# An antibody Fv against an antibiotic biosynthesis monooxygenase

## The starting design and its site

The target is an antibiotic biosynthesis monooxygenase from a Deltaproteobacteria bacterium: MALTKIIIERKIKPGMENEFKRLMQEVLSRAVHSDGFISGETLQSVDDPTLYVTISQWKDISFWNDWVNSTERKKRQEEYERILSEPTRILALRYE

The starting design pairs heavy-chain and light-chain variable domains: VH: QVQLQQSGPGLVKPSQTLSLTCTVAGGSSSEDYYLYSWIRQPAGKGLEWIGRIGDDGRTKYNPSLKSRVTISVDTSKNQFSLRLSSVTAEDTAVYYCARITLNNFHPTFDLHVWGKGTTVTVSS VL: AIRMTQSPSSLSASVGDRVTITCQASQDIAFALNWYQQKPGKAPKLLIYVASKLATGVPSRFSGSGFGTDFTFTISSLQPEDIATYYCQQSWDYPLTFGQGTKLEIK

Predicted structure:
């Protein structure tokens, strides 16, 4: 197993910040019960208030793949897409 | 200031079910997600994690206890409970409840609140 | 289940001393380690989470470090109120497990 850090960049349509925050909190409430989940947090860009970055940590990339491809997570992704101004950008990283 | 108030009997006979309740006083927000845990400590010994439950009712249990343990939550009453069936003298311990606050935008995993503990003796 | 082994089991030190307690995990747990303080007759109190971050309201004399299997908890200048038993706890895998404890006494 290799500790994996996931970086997710999302740009939110202006005015959708409260809806985004609700969706993110609901996703966290489910992710915390997923196998291999360690931690997650979401930060706002200081230069672009519509840009949010989620940083999560997983025991291994396989656990992230299982989570992100789950039926539950896919339904939430559809909800996100309605409030995003651009496609989601994801980086999966490991420690060297 | 949030407090966890524990209630339940301190003496239980072998083969019976231990039932404890923890009530959250103050300090709760509809914007947060909470995980509620039970932990026990036999006299003069270390700590054993029993299990946890989230606000949505999802649980994880210590495999050593899984067949005998049920944790439940009633968010309308700000309560969560432990039931441990078929107890023996080995279940004699101080039982603690605890709560962790989870917020995606305010990562405060350091907001661990513990109850004062309930001493439970299993004796004939 | 992941075994957590603390050293020493007990420790006696003078006020002002630097105190170090170690914790070893039976497998790699990255930084998923917490430290708790338990005073006699009281519930445990979280001091350090994710190996090195201080919990809210915890004095800066407490610190933690480590990654993987070997972790260190330090009190830079021991105070009389630091008499307690200290526990490490891994949060990498279920069941969550604690070290056996280190009892700290003042000379």
């Amino acid at each position: 197993m290799a500790l994996t850090k996931i970086i997710i960049e999302r740009k939110i349509k202006p005015g959708m910040e409260n809806e985004f925050k609700r969706l993110m909190q609901e996703v966290l409430s489910r992710a915390v019960h997923s196998d291999g989940f360690i931690s997650g947090e979401t930060l706002q860009s200081v230069d672009d208030p519509t840009l949010y970055v989620t940083i999560s940590q997983w025991k291994d990339i396989s656990f992230w793949n299982d989570w992100v491809n789950s039926t539950e997570r896919k339904k939430r992704q559809e909800e996100y897409e309605r409030i995003l101004s651009e496609p989601t950008r994801i980086l999966a990283l490991r420690y060297e | 200031q949030v407090q966890l108030q524990q209630s339940g009997p301190g003496l239980v006979k072998p083969s019976q079910t231990l039932s404890l309740t923890c009530t959250v006083a103050g300090g709760s927000s509809s914007e947060d997600y909470y995980l509620y845990s039970w932990i026990r400590q036999p006299a003069g010994k270390g700590l054993e994690w029993i299990g946890r439950i989230g606000d949505d009712g999802r649980t994880k249990y210590n495999p050593s206890l899984k067949s005998r343990v049920t944790i439940s939550v009633d968010t309308s009453k700000n309560q969560f409970s432990l039931r441990l069936s078929s107890v023996t003298a080995e279940d004699t311990a101080v039982y603690y409840c605890a709560r962790i606050t989870l917020n995606n935008f305010h990562p405060t995993f350091d907001l661990h609140v513990w109850g004062k503990g309930t001493t439970v003796t299993v004796s004939s | 289940a992941i075994r957590m082994t603390q050293s020493p089991s007990s420790l006696s030190a003078s006020v002002g001393d630097r105190v170090t307690i170690t914790c070893q995990a039976s497998q790699d747990i990255a930084f998923a380690l917490n430290w708790y303080q338990q005073k006699p007759g009281k519930a445990p109190k979280l001091l350090i989470y994710v190996a090195s971050k201080l919990a809210t309201g915890v004095p800066s004399r407490f610190s933690g470090s480590g990654f993987g299997t070997d972790f260190t908890f330090t009190i830079s200048s021991l105070q009389p109120e630091d008499i307690a038993t200290y526990y490490c706890q891994q949060s990498w895998d279920y069941p969550l497990t604690f070290g056996q404890g280190t009892k700290l006494e003042i000379k």

All structures and binding outcomes here are computed, and none is measured. Residues are numbered sequentially along each chain, without an antibody numbering scheme.

The heavy chain lies along the target's helix from Phe20 to His33, with CDR-H3 reaching across to the strand bearing Glu41 and Thr42. The light chain meets the target's Leu3, Ile38, Gln57 and Lys59. Each variant is built on, and compared with, the working design, meaning the best so far.

## Heavy-chain contacts along the helix

Heavy-chain Leu35Tyr/Arg52Lys replaces a leucine resting on the target's Val32 and an arginine that hydrogen-bonds to His33 and the Val32 backbone. The predicted effect is strongly negative. No reliable pose emerges; tyrosine may crowd the site, or lysine may fail to reproduce arginine's bonds.

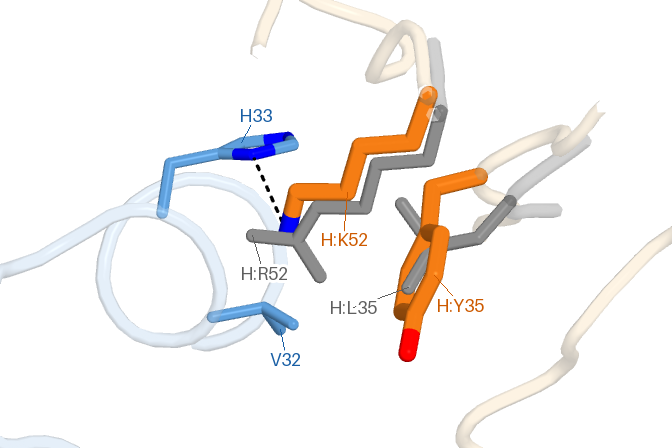
Heavy-chain Leu35Tyr/Arg52Lys by the target's Val32 and His33, with old side chains gray, new ones orange and target residues blue. In every panel, a dashed line is a polar contact in that particular model; the discussion ignores those that don't recur across predictions.

In heavy-chain Tyr33Asn/Leu102Lys, both original residues touch the target's Val32. The tyrosine also meets Ser29 and hydrogen-bonds to His33, while the leucine backbone bonds to Gln25. The pair is predicted to destabilize the complex greatly. Its placement is uncertain, perhaps because polar replacements cover Val32 poorly.

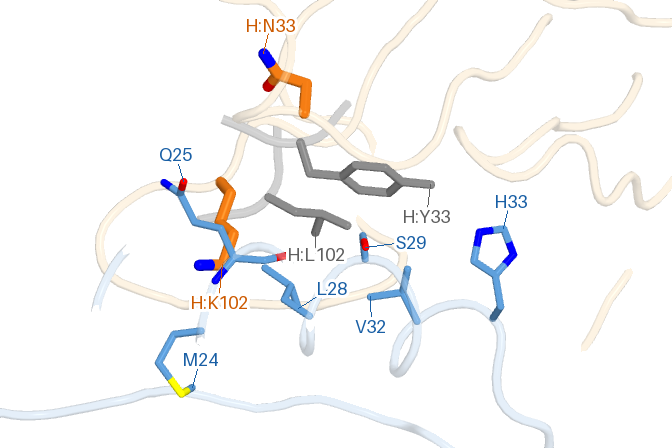
Heavy-chain Tyr33Asn/Leu102Lys near the target's Gln25, Ser29, Val32 and His33.

Heavy-chain Tyr33Ile changes the same tyrosine, alongside light-chain Asp93Glu at a salt bridge to the target's Lys59. This variant underperforms in silico. Glutamate keeps the bridge, but isoleucine meets Gln25, Leu28 and Ser29, leaving Val32 and His33, and heavy-chain Leu102 loses its Gln25 bond. The weakened helix contacts are the likelier cause.

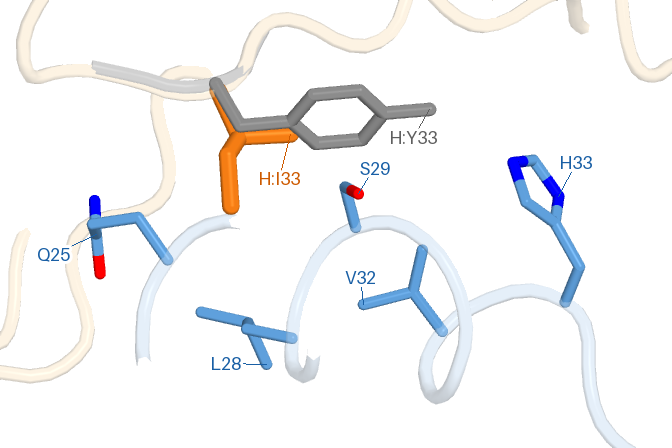
Heavy-chain Tyr33Ile with the target's Gln25, Leu28, Ser29, Val32 and His33.

## CDR-H3 between helix and strand

Heavy-chain Arg52Val/Asn104Lys alters the arginine at the helix end and an asparagine that touches the target's Leu28 and Glu41 and hydrogen-bonds to Met24, Gln25 and Thr42. It is predicted to bind far more weakly. No dependable pose is found. Valine cannot supply arginine's bonds, and lysine may be hard to bury.

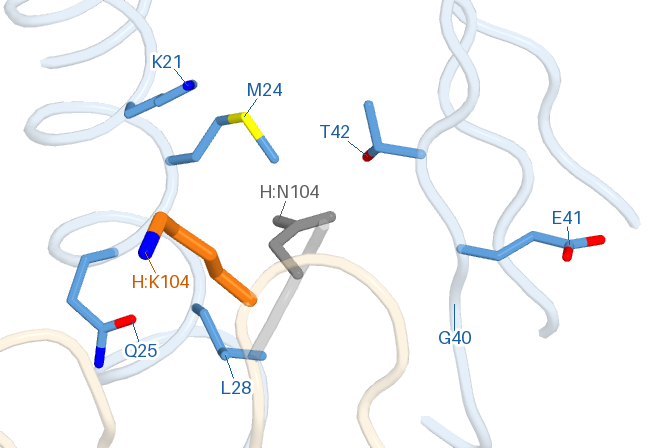
Heavy-chain Asn104Lys among the target's Met24, Gln25, Leu28, Glu41 and Thr42.

Heavy-chain Asp32Glu/Phe105Tyr changes an aspartate grazing the target's Gln25 and a phenylalanine nestled among Phe20, Lys21, Met24, Thr42 and Tyr52. The combination is predicted to be deleterious. Glutamate still only grazes Gln25, while tyrosine gains a backbone bond to Thr42 but loses Phe20 and Tyr52. Nearby bonds to Gln25 and Met24 also disappear. The hydroxyl may suit this largely hydrophobic pocket poorly.

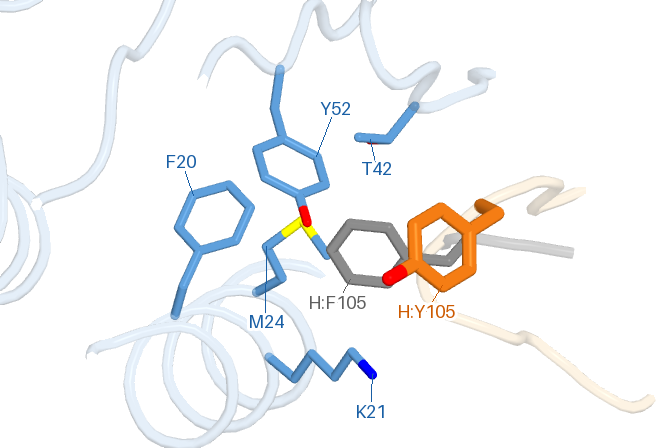
Heavy-chain Phe105Tyr with the target's Phe20, Lys21, Met24, Thr42 and Tyr52.

Heavy-chain Asn104Ile replaces the asparagine spanning helix and strand, while light-chain Ala32Val changes a residue with no lasting target contact. Together they are predicted to stabilize the complex, and both enter the working design. Isoleucine lies against the target's Met24 and Glu41 and keeps the backbone bonds to Gln25 and Thr42; valine brushes Ile38. Nonpolar contact may outweigh the lost side-chain bonds, though neither substitution is tested alone.

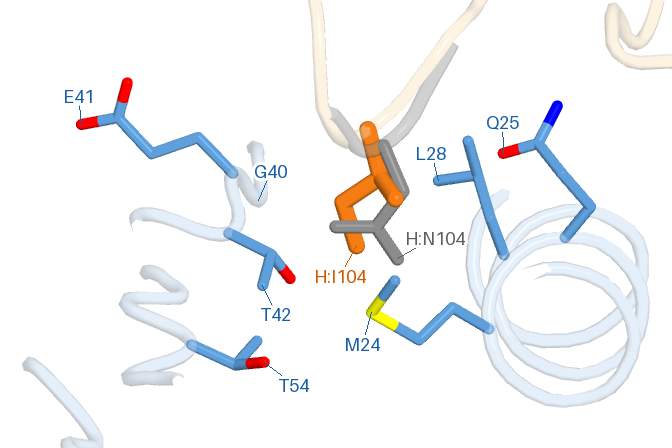
Heavy-chain Asn104Ile among the target's Met24, Gln25, Leu28, Glu41 and Thr42.

Heavy-chain Ser29Val/Ile104Glu changes a serine without steady contact and the isoleucine beside the target's Met24 and Glu41. It underperforms badly in silico. With no trustworthy pose, the cause is speculative, but a partly buried carboxylate near Glu41 would likely be costly.

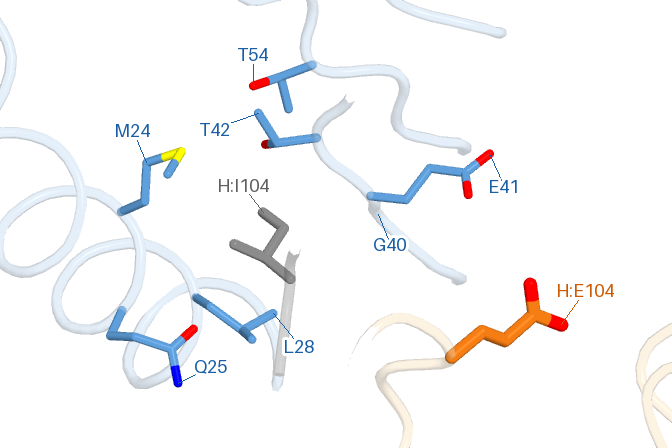
Heavy-chain Ile104Glu, overlaid on the working design's pose, near the target's Met24, Glu41 and Thr42.

Heavy-chain Ile104His/Phe109Gln changes that isoleucine and a phenylalanine making no steady contact. Binding is predicted to be weaker. Histidine adds contacts with the target's Leu28 and Gly40 and a bond to Thr42, but the backbone bond to Gln25 is gone; glutamine stays clear of the target. A polar ring may fit less well, or Phe109 may support the loop.

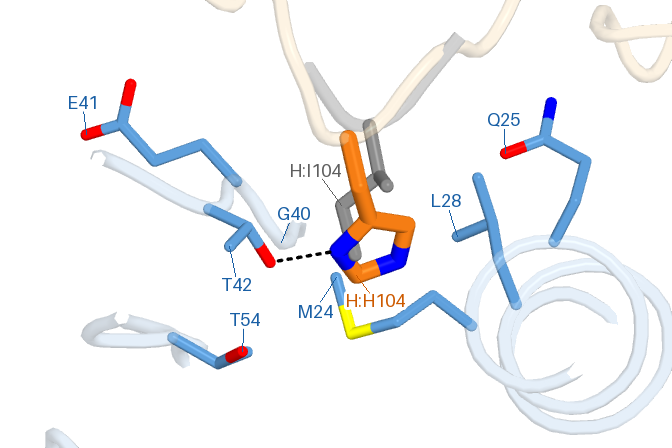
Heavy-chain Ile104His with the target's Met24, Leu28, Gly40, Glu41 and Thr42.

Heavy-chain Tyr33Phe/Asn103Tyr removes the hydroxyl from the tyrosine bonded to the target's His33 and enlarges an asparagine skimming Gln25 and Leu28. The predicted effect is negative. The new tyrosine reaches Leu28 and Gly40 through Thr42, and phenylalanine covers Leu28, Ser29 and Val32. These gains apparently do not offset losing the His33 bond, heavy-chain Glu31's bond to Gln25 and light-chain Phe31's contact with Ile38.

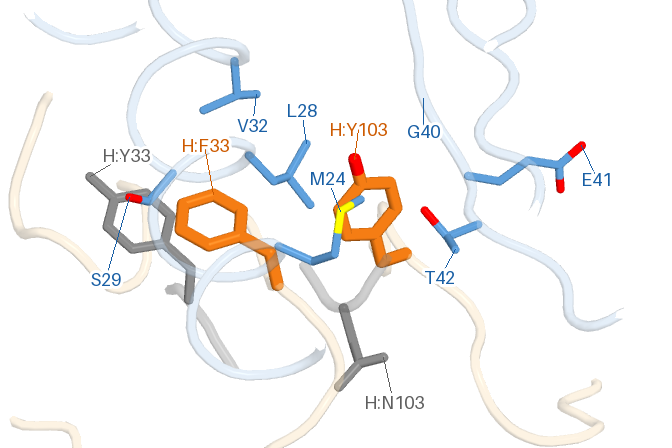
Heavy-chain Tyr33Phe/Asn103Tyr with the target's Leu28, Ser29, Val32, Glu41 and Thr42.

Heavy-chain Asp32Glu/Phe105Tyr returns, now beside Ile104, changing the aspartate near the target's Gln25 and the phenylalanine in the Phe20 pocket. It is again predicted to destabilize the complex. Backbone bonds are merely traded: heavy-chain Glu32 takes over Gln25 from Glu31, and Tyr105 takes over Thr42 from Ile104. The repeated loss of the target's Phe20 and Tyr52 suggests the pocket prefers phenylalanine.

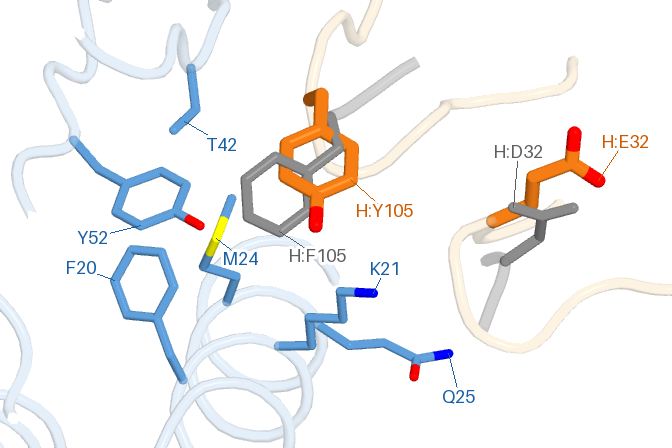
Heavy-chain Asp32Glu/Phe105Tyr with the target's Phe20, Met24, Gln25, Thr42 and Tyr52.

## The helix end and the light-chain patch

Heavy-chain Tyr33Trp and light-chain Phe31Trp enlarge rings that meet, respectively, the target's Ser29, Val32 and His33, and its Ile38 and Gln57. The variant is predicted to bind more weakly. The heavy-chain tryptophan shifts to Gln25, Glu26 and Ser29, and the light-chain one keeps only Gln57. Despite gains elsewhere, including a heavy-chain Lys60 salt bridge to the target's Asp35, the larger rings seem to fit poorly.

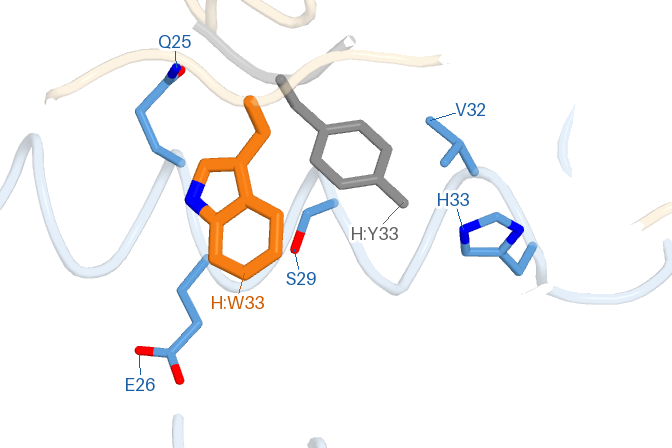
Heavy-chain Tyr33Trp with the target's Gln25, Glu26, Ser29, Val32 and His33.

Heavy-chain Leu102Asn and light-chain Asp93His replace the leucine against the target's Val32 and the aspartate paired with Lys59. They are predicted to be highly deleterious. No convincing pose forms, plausibly because a hydrophobic contact and a charge pair are removed together.

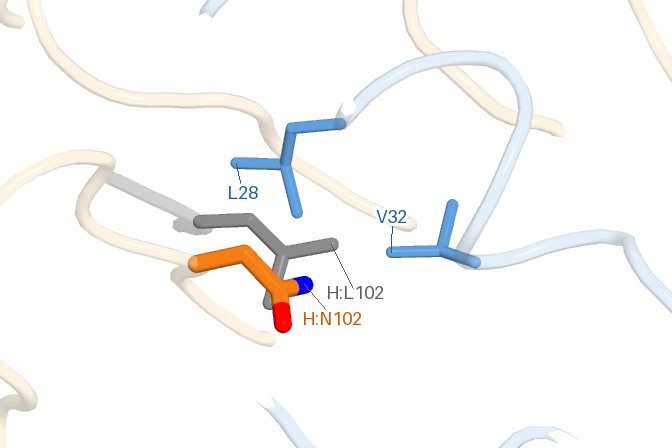
Heavy-chain Leu102Asn near the target's Leu28 and Val32.

Heavy-chain Phe109Trp, at a position without steady contact, accompanies light-chain Trp92Asn, whose original tryptophan lies against the target's Ile38 and Lys59 and hydrogen-bonds to Lys59 through its backbone. Predicted binding is much weaker. The new tryptophan reaches Phe37, but asparagine loses both Ile38 and the bond, suggesting that this patch needs a broad ring.

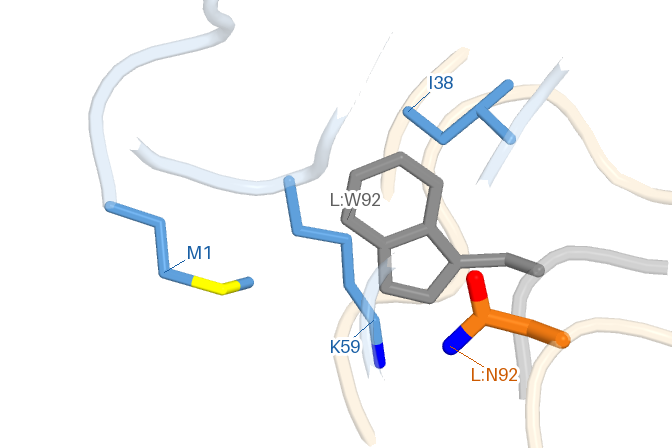
Light-chain Trp92Asn with the target's Ile38 and Lys59.

Heavy-chain Arg52Tyr and light-chain Phe31Leu change the arginine bonded to the target's His33 and the ring against Ile38 and Gln57. The predicted effect is sharply negative. Tyrosine touches His33 without bonding, and leucine only skims Gln57. Either loss could outweigh a new salt bridge from heavy-chain Glu31 to the target's Lys21.

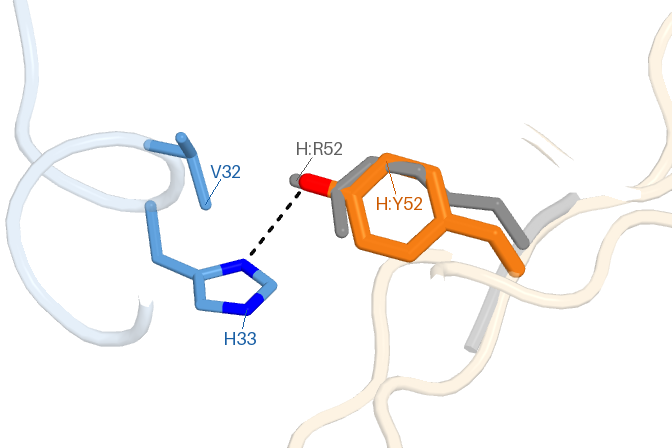
Heavy-chain Arg52Tyr beside the target's Val32 and His33.

## CDR-H3 and its neighboring loops

Heavy-chain Tyr33Phe/Ile104Phe changes the tyrosine bonded to the target's His33 and the isoleucine against Met24 and Glu41. It underperforms by a wide margin in silico. Phe33 loses the bond, although heavy-chain Asp56 forms one to His33. Phe104 keeps its backbone bonds and meets the target's Leu28, Gly40 and Glu41, but leaves Met24. Shape, as well as hydrophobicity, probably matters here.

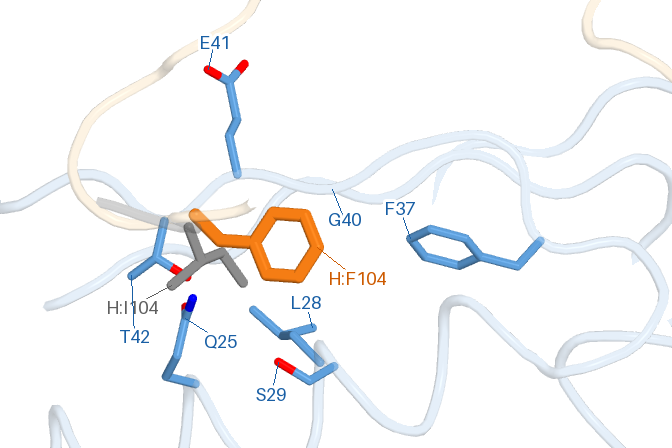
Heavy-chain Ile104Phe with the target's Gln25, Leu28, Gly40, Glu41 and Thr42.

Heavy-chain Phe109Tyr and light-chain Tyr94Phe add and remove a hydroxyl on rings that lack steady target contact. The pair is predicted to be beneficial and joins the working design. Tyr109 just brushes the target's Ser39, and Phe94 remains out of contact, so the contacts do not explain the gain.

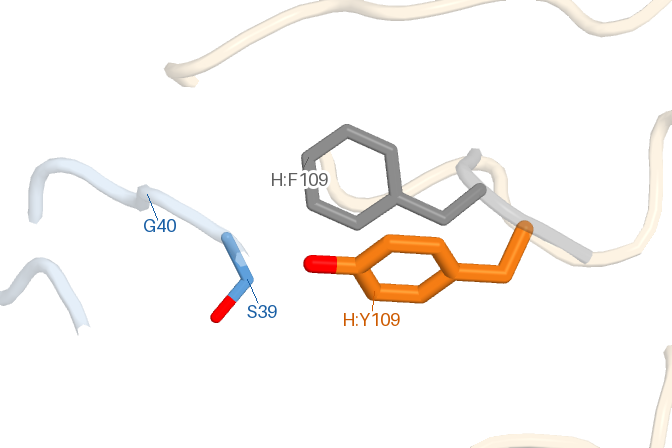
Heavy-chain Phe109Tyr near the target's Ser39 and Gly40.

## The interface as a whole

The best design carries heavy-chain Asn104Ile/Phe109Tyr and light-chain Ala32Val/Tyr94Phe: VH: QVQLQQSGPGLVKPSQTLSLTCTVAGGSSSEDYYLYSWIRQPAGKGLEWIGRIGDDGRTKYNPSLKSRVTISVDTSKNQFSLRLSSVTAEDTAVYYCARITLNIFHPTYDLHVWGKGTTVTVSS VL: AIRMTQSPSSLSASVGDRVTITCQASQDIAFVLNWYQQKPGKAPKLLIYVASKLATGVPSRFSGSGFGTDFTFTISSLQPEDIATYYCQQSWDFPLTFGQGTKLEIK

It far outperforms the starting design in silico, although its predicted interface is only moderately confident.

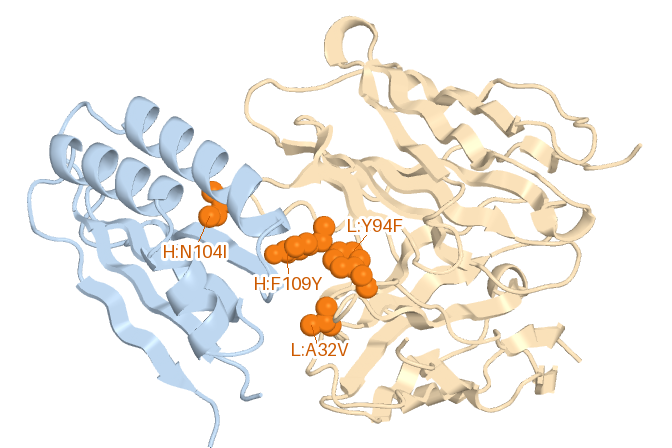
The final complex, with the target pale blue, the binder pale orange and side chains that differ from the start as orange spheres.

Because substitutions come in pairs, preferences at single positions are inferences. On the heavy chain, the predictions favor a compact nonpolar residue at 104, with backbone bonds to the target's Gln25 and Thr42, and phenylalanine at 105 in the Phe20 pocket. Around the target's Val32 and His33, they favor heavy-chain Leu102 for hydrophobic cover and Tyr33 and Arg52 for hydrogen bonds. On the light chain, they favor Phe31 and Trp92 over the target's Ile38, and an acid at 93 facing Lys59.

They disfavor charges or rings at heavy-chain 104, polar residues at heavy-chain 102, a hydroxyl at heavy-chain 105, and smaller side chains in place of the light-chain aromatics that cover Ile38.